Designing a minibinder against a DUF2190 family protein

Target, a DUF2190 family protein from Rhizobiaceae: MIDYGGLLLAPLYDVYGVPAILTLDDIDATTADLTAIDKTAGVAVGDNIAVGTVEPGAVIRLSELIAAGLTRESLDGATITFSGNVWRVASHHPKPVPSGEAAGEIILILELQ

Starting binder, 66 residues: HNALARYMYEGRNPYANPELRRIIKEALYEVVDEFPGLTPGDYDTLPDYDYMADRIKERVLEKLAQ

Backbone model:
């Protein structure tokens, strides 16, 4: 049994993640601190026909939302701030994982504010 | 003794232990260095997360056995 959380995700985000502030779309503008993997400069390359602009994105951990008392639905309409930019969360999707028990990652599709 | 095996047997997060955290981070750097061009953003240079986690586990066990 592989411990993704303790052996891979924790060290990966600790070393390669950037500090981020999630601001909810609620009347109080609730904030939560988390760590994000910055994917705002990625380029998707499939077969040679799949030509498109890779949308700016980020990856976060569901465990950090839970620790802040939030859920994936809390991301609806939220913004996330990292590296000097404020990004609107246009959509969010669970990142595919091989195990059904993992507290997984969430892929964020971002729009620059 | 083997602190990693104890944590995993008990279902605890080994990265919460400061000594294990240091060792796990060192192991991550070593595994990433084994695969030139690997970065978290360019993850397609390794087979999958299962392989990376296994390699990190192996290196942590090696370091604990010294």
């Amino acid at each position: 049994m592989i411990d993704y959380g303790g052996l891979l995700l924790a060290p990966l985000y600790d070393v390669y993640g950037v500090p981020a502030i999630l601001t909810l779309d609620d009347i109080d503008a609730t904030t939560a601190d988390l760590t994000a993997i910055d994917k705002t400069a990625g380029v998707a390359v499939g077969d040679n026909i799949a030509v498109g602009t890779v949308e700016p994105g980020a990856v976060i951990r569901l465990s950090e939302l839970i620790a802040a008392g939030l859920t994936r639905e809390s991301l609806d309409g939220a913004t996330i701030t990292f590296s000097g930019n404020v990004w609107r969360v246009a959509s969010h999707h669970p990142k595919p994982v091989p195990s059904g028990e993992a507290a997984g990652e969430i892929i964020l599709i971002l729009e620059l504010q | 003794h083997n602190a990693l095996a104890r944590y995993m047997y008990e279902g605890r997060n080994p990265y919460a232990n400061p000594e294990l955290r240091r060792i796990i981070k060192e192991a991550l750097y070593e595994v990433v260095d084994e695969f030139p061009g690997l970065t978290p953003g360019d993850y397609d240079t390794l087979p999958d997360y299962d392989y990376m986690a296994d390699r990190i586990k192996e290196r942590v066990l090696e370091k604990l056995a010294q």

The site centres on a helical stretch of the target that presents Leu7, Leu8, Pro11, Leu12, Val15 and Tyr16, with acidic Asp14 alongside. Target strands add Lys39, Lys95, Glu105 and Ile107. All structures and binding effects here are model predictions, so experiments might show something different. Each variant is built from, and compared with, the best design so far, called the template.

1. Is the Leu38Phe variant predicted to be the better binder? Result: Yes, predicted better. In a binder loop, Leu38 has no stable contact with the target, whereas the larger phenylalanine reaches target Leu12 and Tyr16, probably covering more nonpolar surface. Nearby, binder Asp42 gains a salt bridge to target Lys39 and a backbone hydrogen bond to target Lys95. This variant becomes the template.

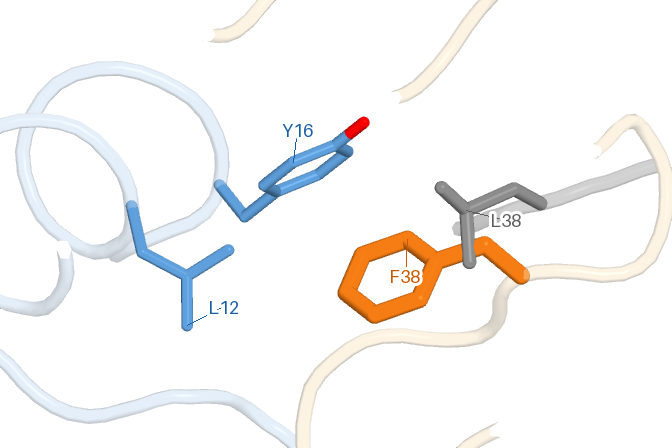
Leu38Phe beside target Leu12 and Tyr16, with the old side chain gray, the new one orange and target residues blue. Only one of the repeated predictions is pictured each time, with dashes for its possible hydrogen bonds; the description keeps to bonds found in a majority of the models.

2. What would you expect Ile24Met to do to binding, if anything? Result: It is predicted to weaken it, so the template stays. On binder helix 2, isoleucine rests against target Leu7 and Pro11, while methionine keeps only Leu7. A compact, branched side chain may fit here better than a long, flexible one.

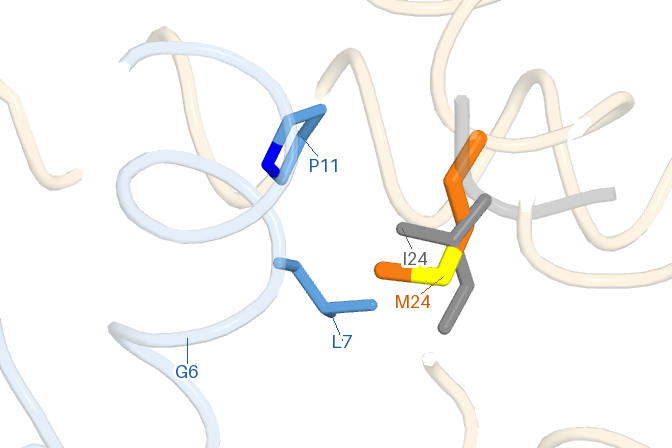
Ile24Met with target Gly6, Leu7 and Pro11.

3. Are Leu28Phe, Tyr29Leu and Asp50Lys together bad news for predicted binding? Result: No, they are good news, and all three enter the template. On binder helix 2, Phe28 keeps leucine's contacts with target Pro11, Leu12 and Val15 and adds Leu8 and Tyr16. Binder Leu29 still meets target Val15, while Lys50, on binder helix 3, gives up aspartate's contacts with target Ile2, Tyr4 and Ser99. The ring's wider hydrophobic coverage is a plausible cause, but this variant cannot separate the mutations.

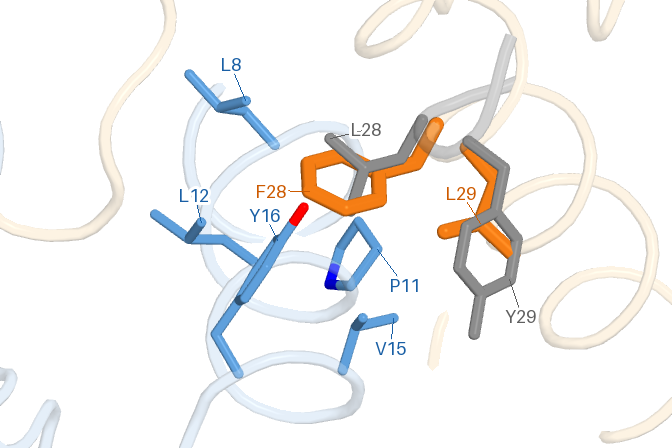
Leu28Phe and Tyr29Leu with target Leu8, Pro11, Leu12, Val15 and Tyr16.

4. Is modelled binding impaired by Lys25Asn? Result: Yes, impaired. Lysine, on binder helix 2, forms a salt bridge with target Asp14 and lies against Val15. The shorter, neutral asparagine offers only a hydrogen bond to that aspartate, suggesting that charge and reach are useful here. Lysine stays.

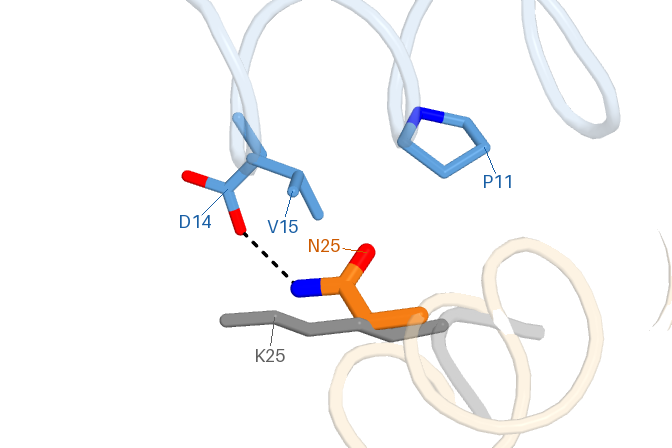
Lys25Asn with target Pro11, Asp14 and Val15.

5. True or false: a variant with Arg6Asp, Gly41Glu and Tyr49Leu would outperform the template? Result: False, it is predicted to underperform and is set aside. On binder helix 3, Leu49 keeps target Leu8 and adds Pro98, but cannot make tyrosine's hydrogen bond to target Lys95. That loss may matter, although binder Tyr43 now bonds to the same lysine. In the binder loop, Glu41 makes a backbone hydrogen bond to target Lys39, and binder position 6 stays off the interface.

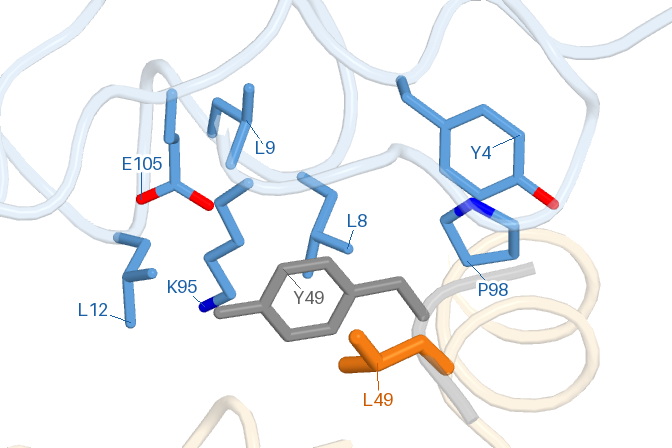
Tyr49Leu with target residues including Leu8, Lys95, Pro98 and Glu105.

6. Do Pro40Asn, Ala53Ser and Lys57Gly give the better predicted binder? Result: No, predicted worse, and none is kept. In the binder loop, Pro40 meets target Tyr16 and bonds through its backbone to target Lys39; asparagine only grazes the tyrosine. On binder helix 3, Ala53 and Lys57 lie against target Tyr4 and Leu7 respectively, and their replacements make only glancing contact. Any of these losses could contribute.

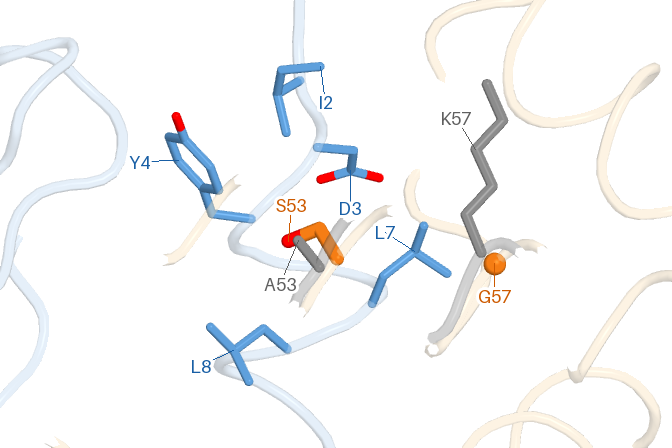
Ala53Ser and Lys57Gly with target Ile2, Asp3, Tyr4, Leu7 and Leu8.

7. What would you expect from Tyr15Lys, Asp48Asn and Met52Leu? Result: Weaker predicted binding, so the template stands. Tyr15, in a binder loop, covers target Ala10, Pro11 and Asp14 and hydrogen-bonds to the aspartate. Lysine keeps none of this, despite its complementary charge. Binder position 48 loses a marginal contact with target Pro98, and binder Leu52 still meets target Leu8. The missing ring is a likely factor, though the binder also shifts on the target.

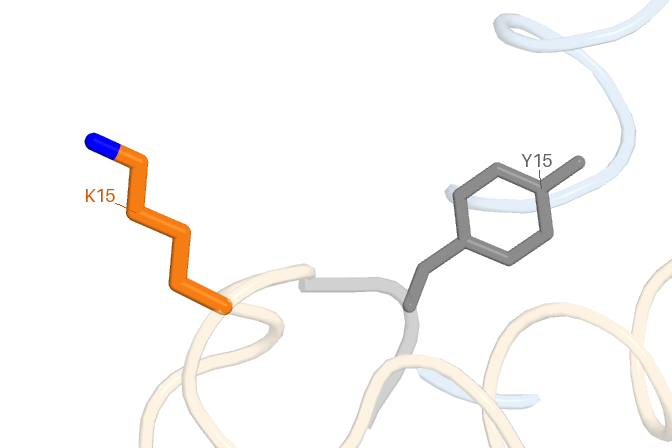
Tyr15Lys, with the old binder laid onto the new pose.

8. Are Tyr15Phe, Leu29Ile and Gly41Tyr bad news for binding? Result: Yes, the prediction is far worse, and they are dropped. Binder Phe15 keeps the ring contacts but lacks the hydroxyl that bonds to target Asp14. Binder Ile29 loses target Val15. Binder Tyr41 reaches target Lys39 and Ala41, while its neighbour Pro40 loses its bond to that lysine and binder Phe38 leaves target Leu12. The cost may be spread across all three sites.

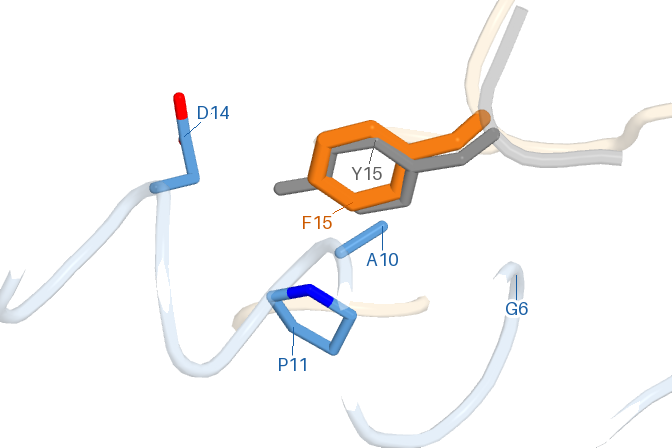
Tyr15Phe with target Gly6, Ala10, Pro11 and Asp14.

9. Is computed binding impaired by Ile24Tyr, Asp54Gly and Lys57Leu? Result: Yes, greatly, and the template is unchanged. Binder Tyr24 touches target Gly6 and Leu7 but, like methionine, misses Pro11. On binder helix 3, Gly54 loses target Ile2, and binder Leu57 only skims target Leu7. Glycine may also loosen the helix, but the individual effects are unresolved.

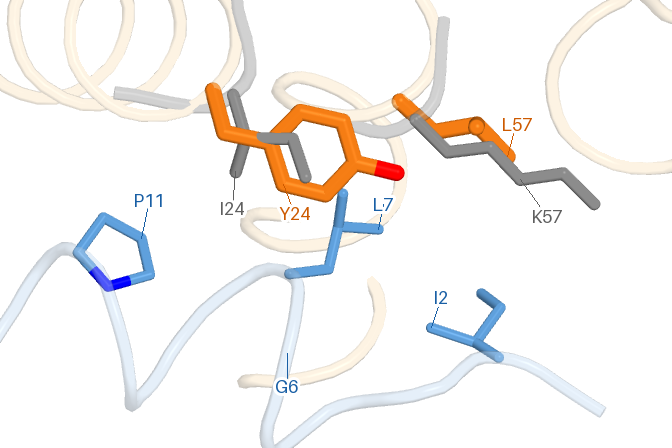
Ile24Tyr and Lys57Leu with target Ile2, Gly6, Leu7 and Pro11.

10. True or false: Tyr15Met, Pro40Met and Met52Val would beat the template? Result: False, predicted binding is far worse, so none carries forward. Binder Met15 loses target Pro11 and the hydrogen bond to Asp14. Binder Met40 loses the backbone bond to target Lys39 and scarcely meets Tyr16, and the shorter Val52 on binder helix 3 hardly reaches target Leu8. Thinning several contacts at once probably explains the large drop.

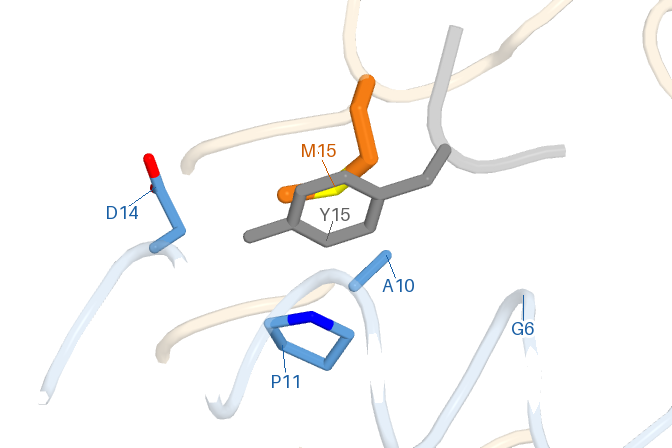
Tyr15Met with target Gly6, Ala10, Pro11 and Asp14.

11. Is the Asp42Gly variant predicted to be the better binder? Result: No, predicted comparable, and aspartate stays. In this template, the loop residue bonds to target Lys95 through its backbone, which glycine can do too. Its salt bridge to target Lys39 has been absent since variant 3, so removing the side chain plausibly costs little.

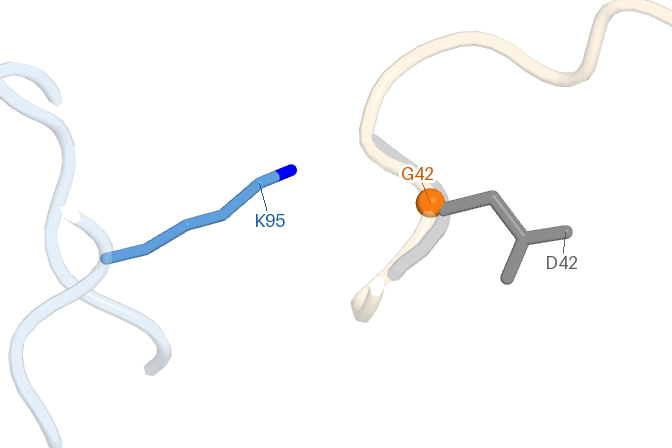
Asp42Gly with target Lys95.

12. What would you expect Phe28Lys to do to binding? Result: It is predicted to weaken it greatly and is rejected. Phenylalanine spans target Leu8, Pro11, Leu12, Val15 and Tyr16. With lysine the binder cannot be placed reliably, so its contacts are unknown. Burying a charge in this nonpolar patch is probably costly.

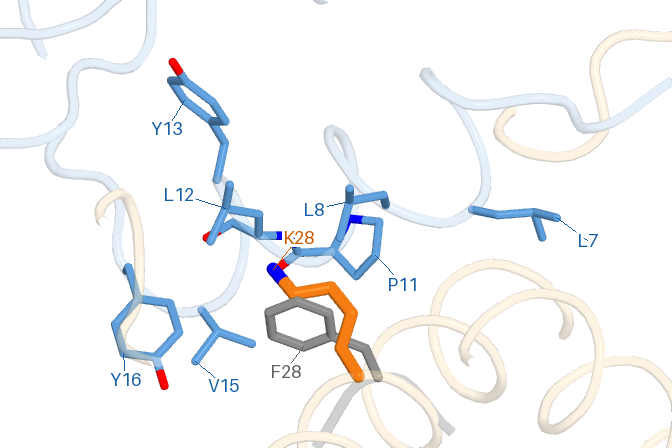
Phe28Lys laid onto the template's pose, with target residues including Leu8, Pro11, Leu12, Val15 and Tyr16.

13. Is Phe35Asn bad news for predicted binding? Result: No, it is good news, and the variant becomes the template. Neither residue at this binder loop position holds a contact with the target. Elsewhere, binder Pro40 gains target Leu12 and binder Asp42 regains its salt bridge to target Lys39, while binder Phe38 and Met52 lose target Tyr16 and Leu8 respectively. The loop may settle differently, but the contacts give no clear explanation.

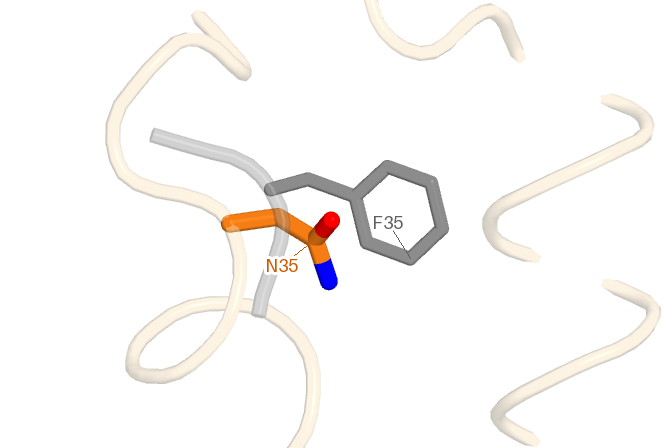
Phe35Asn, with no target residue near enough to draw.

14. Is modelled binding impaired by Phe28Val? Result: Yes, severely, so phenylalanine stays. Of the whole patch under the ring, valine reaches only target Pro11, and binder Ile56 also loses target Leu8. Being hydrophobic seems insufficient here without enough size.

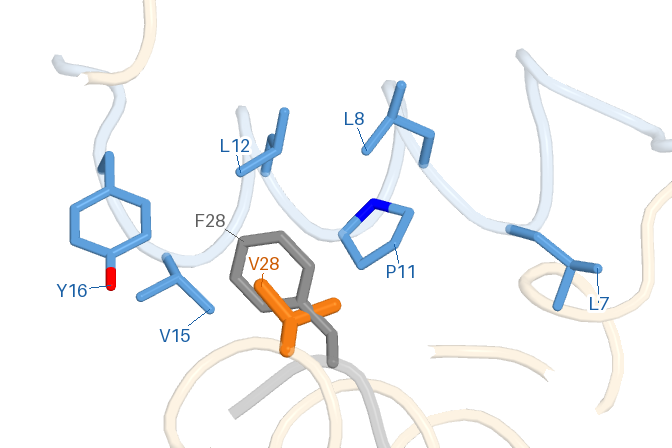
Phe28Val with target Leu7, Leu8, Pro11, Leu12, Val15 and Tyr16.

15. True or false: Phe28Gln would outperform the template? Result: False, it is predicted to fall far short and is discarded. The ring's broad contact gives way to a complex with no dependable arrangement. Glutamine is uncharged, which suggests that even a neutral polar group suits this patch poorly.

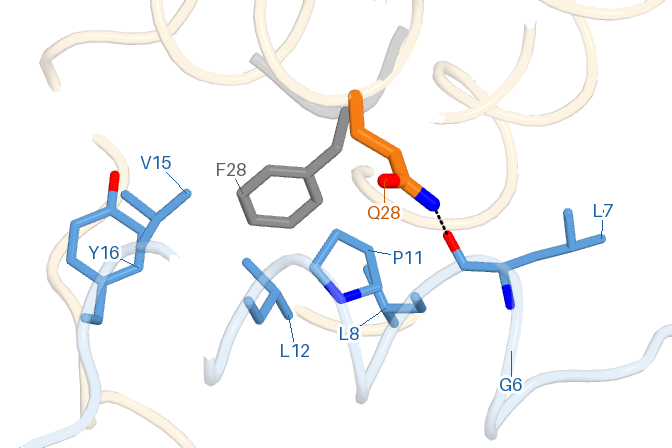
Phe28Gln laid onto the template's pose, with target residues including Leu8, Pro11, Leu12, Val15 and Tyr16.

16. Is the Tyr15Ala variant predicted to be the better binder? Result: No, predicted worse, and tyrosine is retained. Alanine loses target Ala10, Pro11 and Asp14, including the hydrogen bond, and binder Tyr49 loses its bond to target Lys95. This single mutation supports a role for binder Tyr15, though it does not separate ring from hydroxyl.

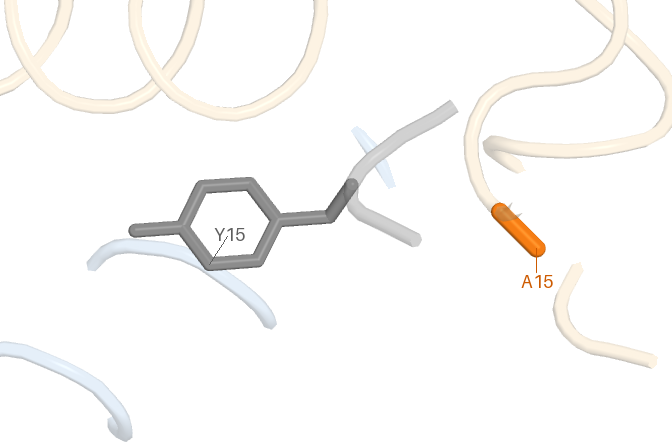
Tyr15Ala, with the old binder laid onto the new pose.

17. What would you expect from Gly41Glu, Asp42Tyr and Ala53Thr? Result: Weaker predicted binding, so the template stands. Binder Glu41 gains a backbone bond to target Lys39, and binder Thr53 adds target Leu7 to Ile2 and Tyr4. Binder Tyr42, however, loses both the salt bridge to target Lys39 and the backbone bond to Lys95. These losses may outweigh the gains, although no mutation is tested alone.

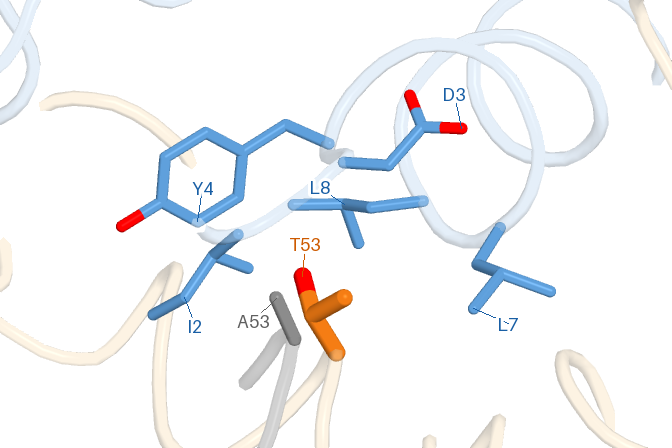
Ala53Thr with target Ile2, Asp3, Tyr4, Leu7 and Leu8.

The best design overall is variant 13, which carries Leu28Phe, Tyr29Leu, Phe35Asn, Leu38Phe and Asp50Lys. It is predicted to bind far better than the start, and its interface is modelled with confidence.

Final sequence: HNALARYMYEGRNPYANPELRRIIKEAFLEVVDENPGFTPGDYDTLPDYKYMADRIKERVLEKLAQ

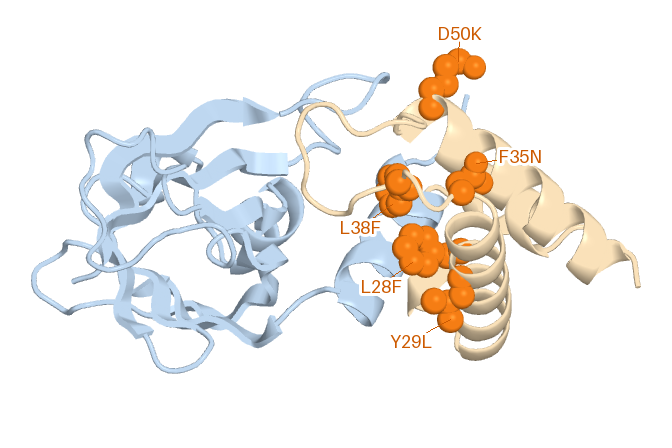
The final complex, with the target pale blue, the binder pale orange and side chains that differ from the start as orange spheres.

What does this target want from a binder? Above all, the predictions favor a large hydrophobic side chain, here phenylalanine, at binder position 28, covering target Leu8, Pro11, Leu12, Val15 and Tyr16. Around it, they favor branched Ile24 against target Leu7 and Pro11, aromatic Phe38 against target Leu12, and binder Tyr15 and Lys25 offering a hydrogen bond and a positive charge to target Asp14. Off the interface, they prefer asparagine to phenylalanine at binder position 35, for unclear reasons.

Less certainly, since the evidence comes from combined mutations, they favor keeping binder Pro40, Gly41 and Tyr49 near the target's strands, along with the helix 3 contacts to target Ile2, Tyr4 and Leu7. Binder Asp42 pairs with target Lys39 in the final design, though glycine is tolerated in an earlier template. The predictions argue against small, polar or charged residues at binder position 28, against removing the ring at 15 or the lysine at 25, and against replacements at 24 that lose target Pro11.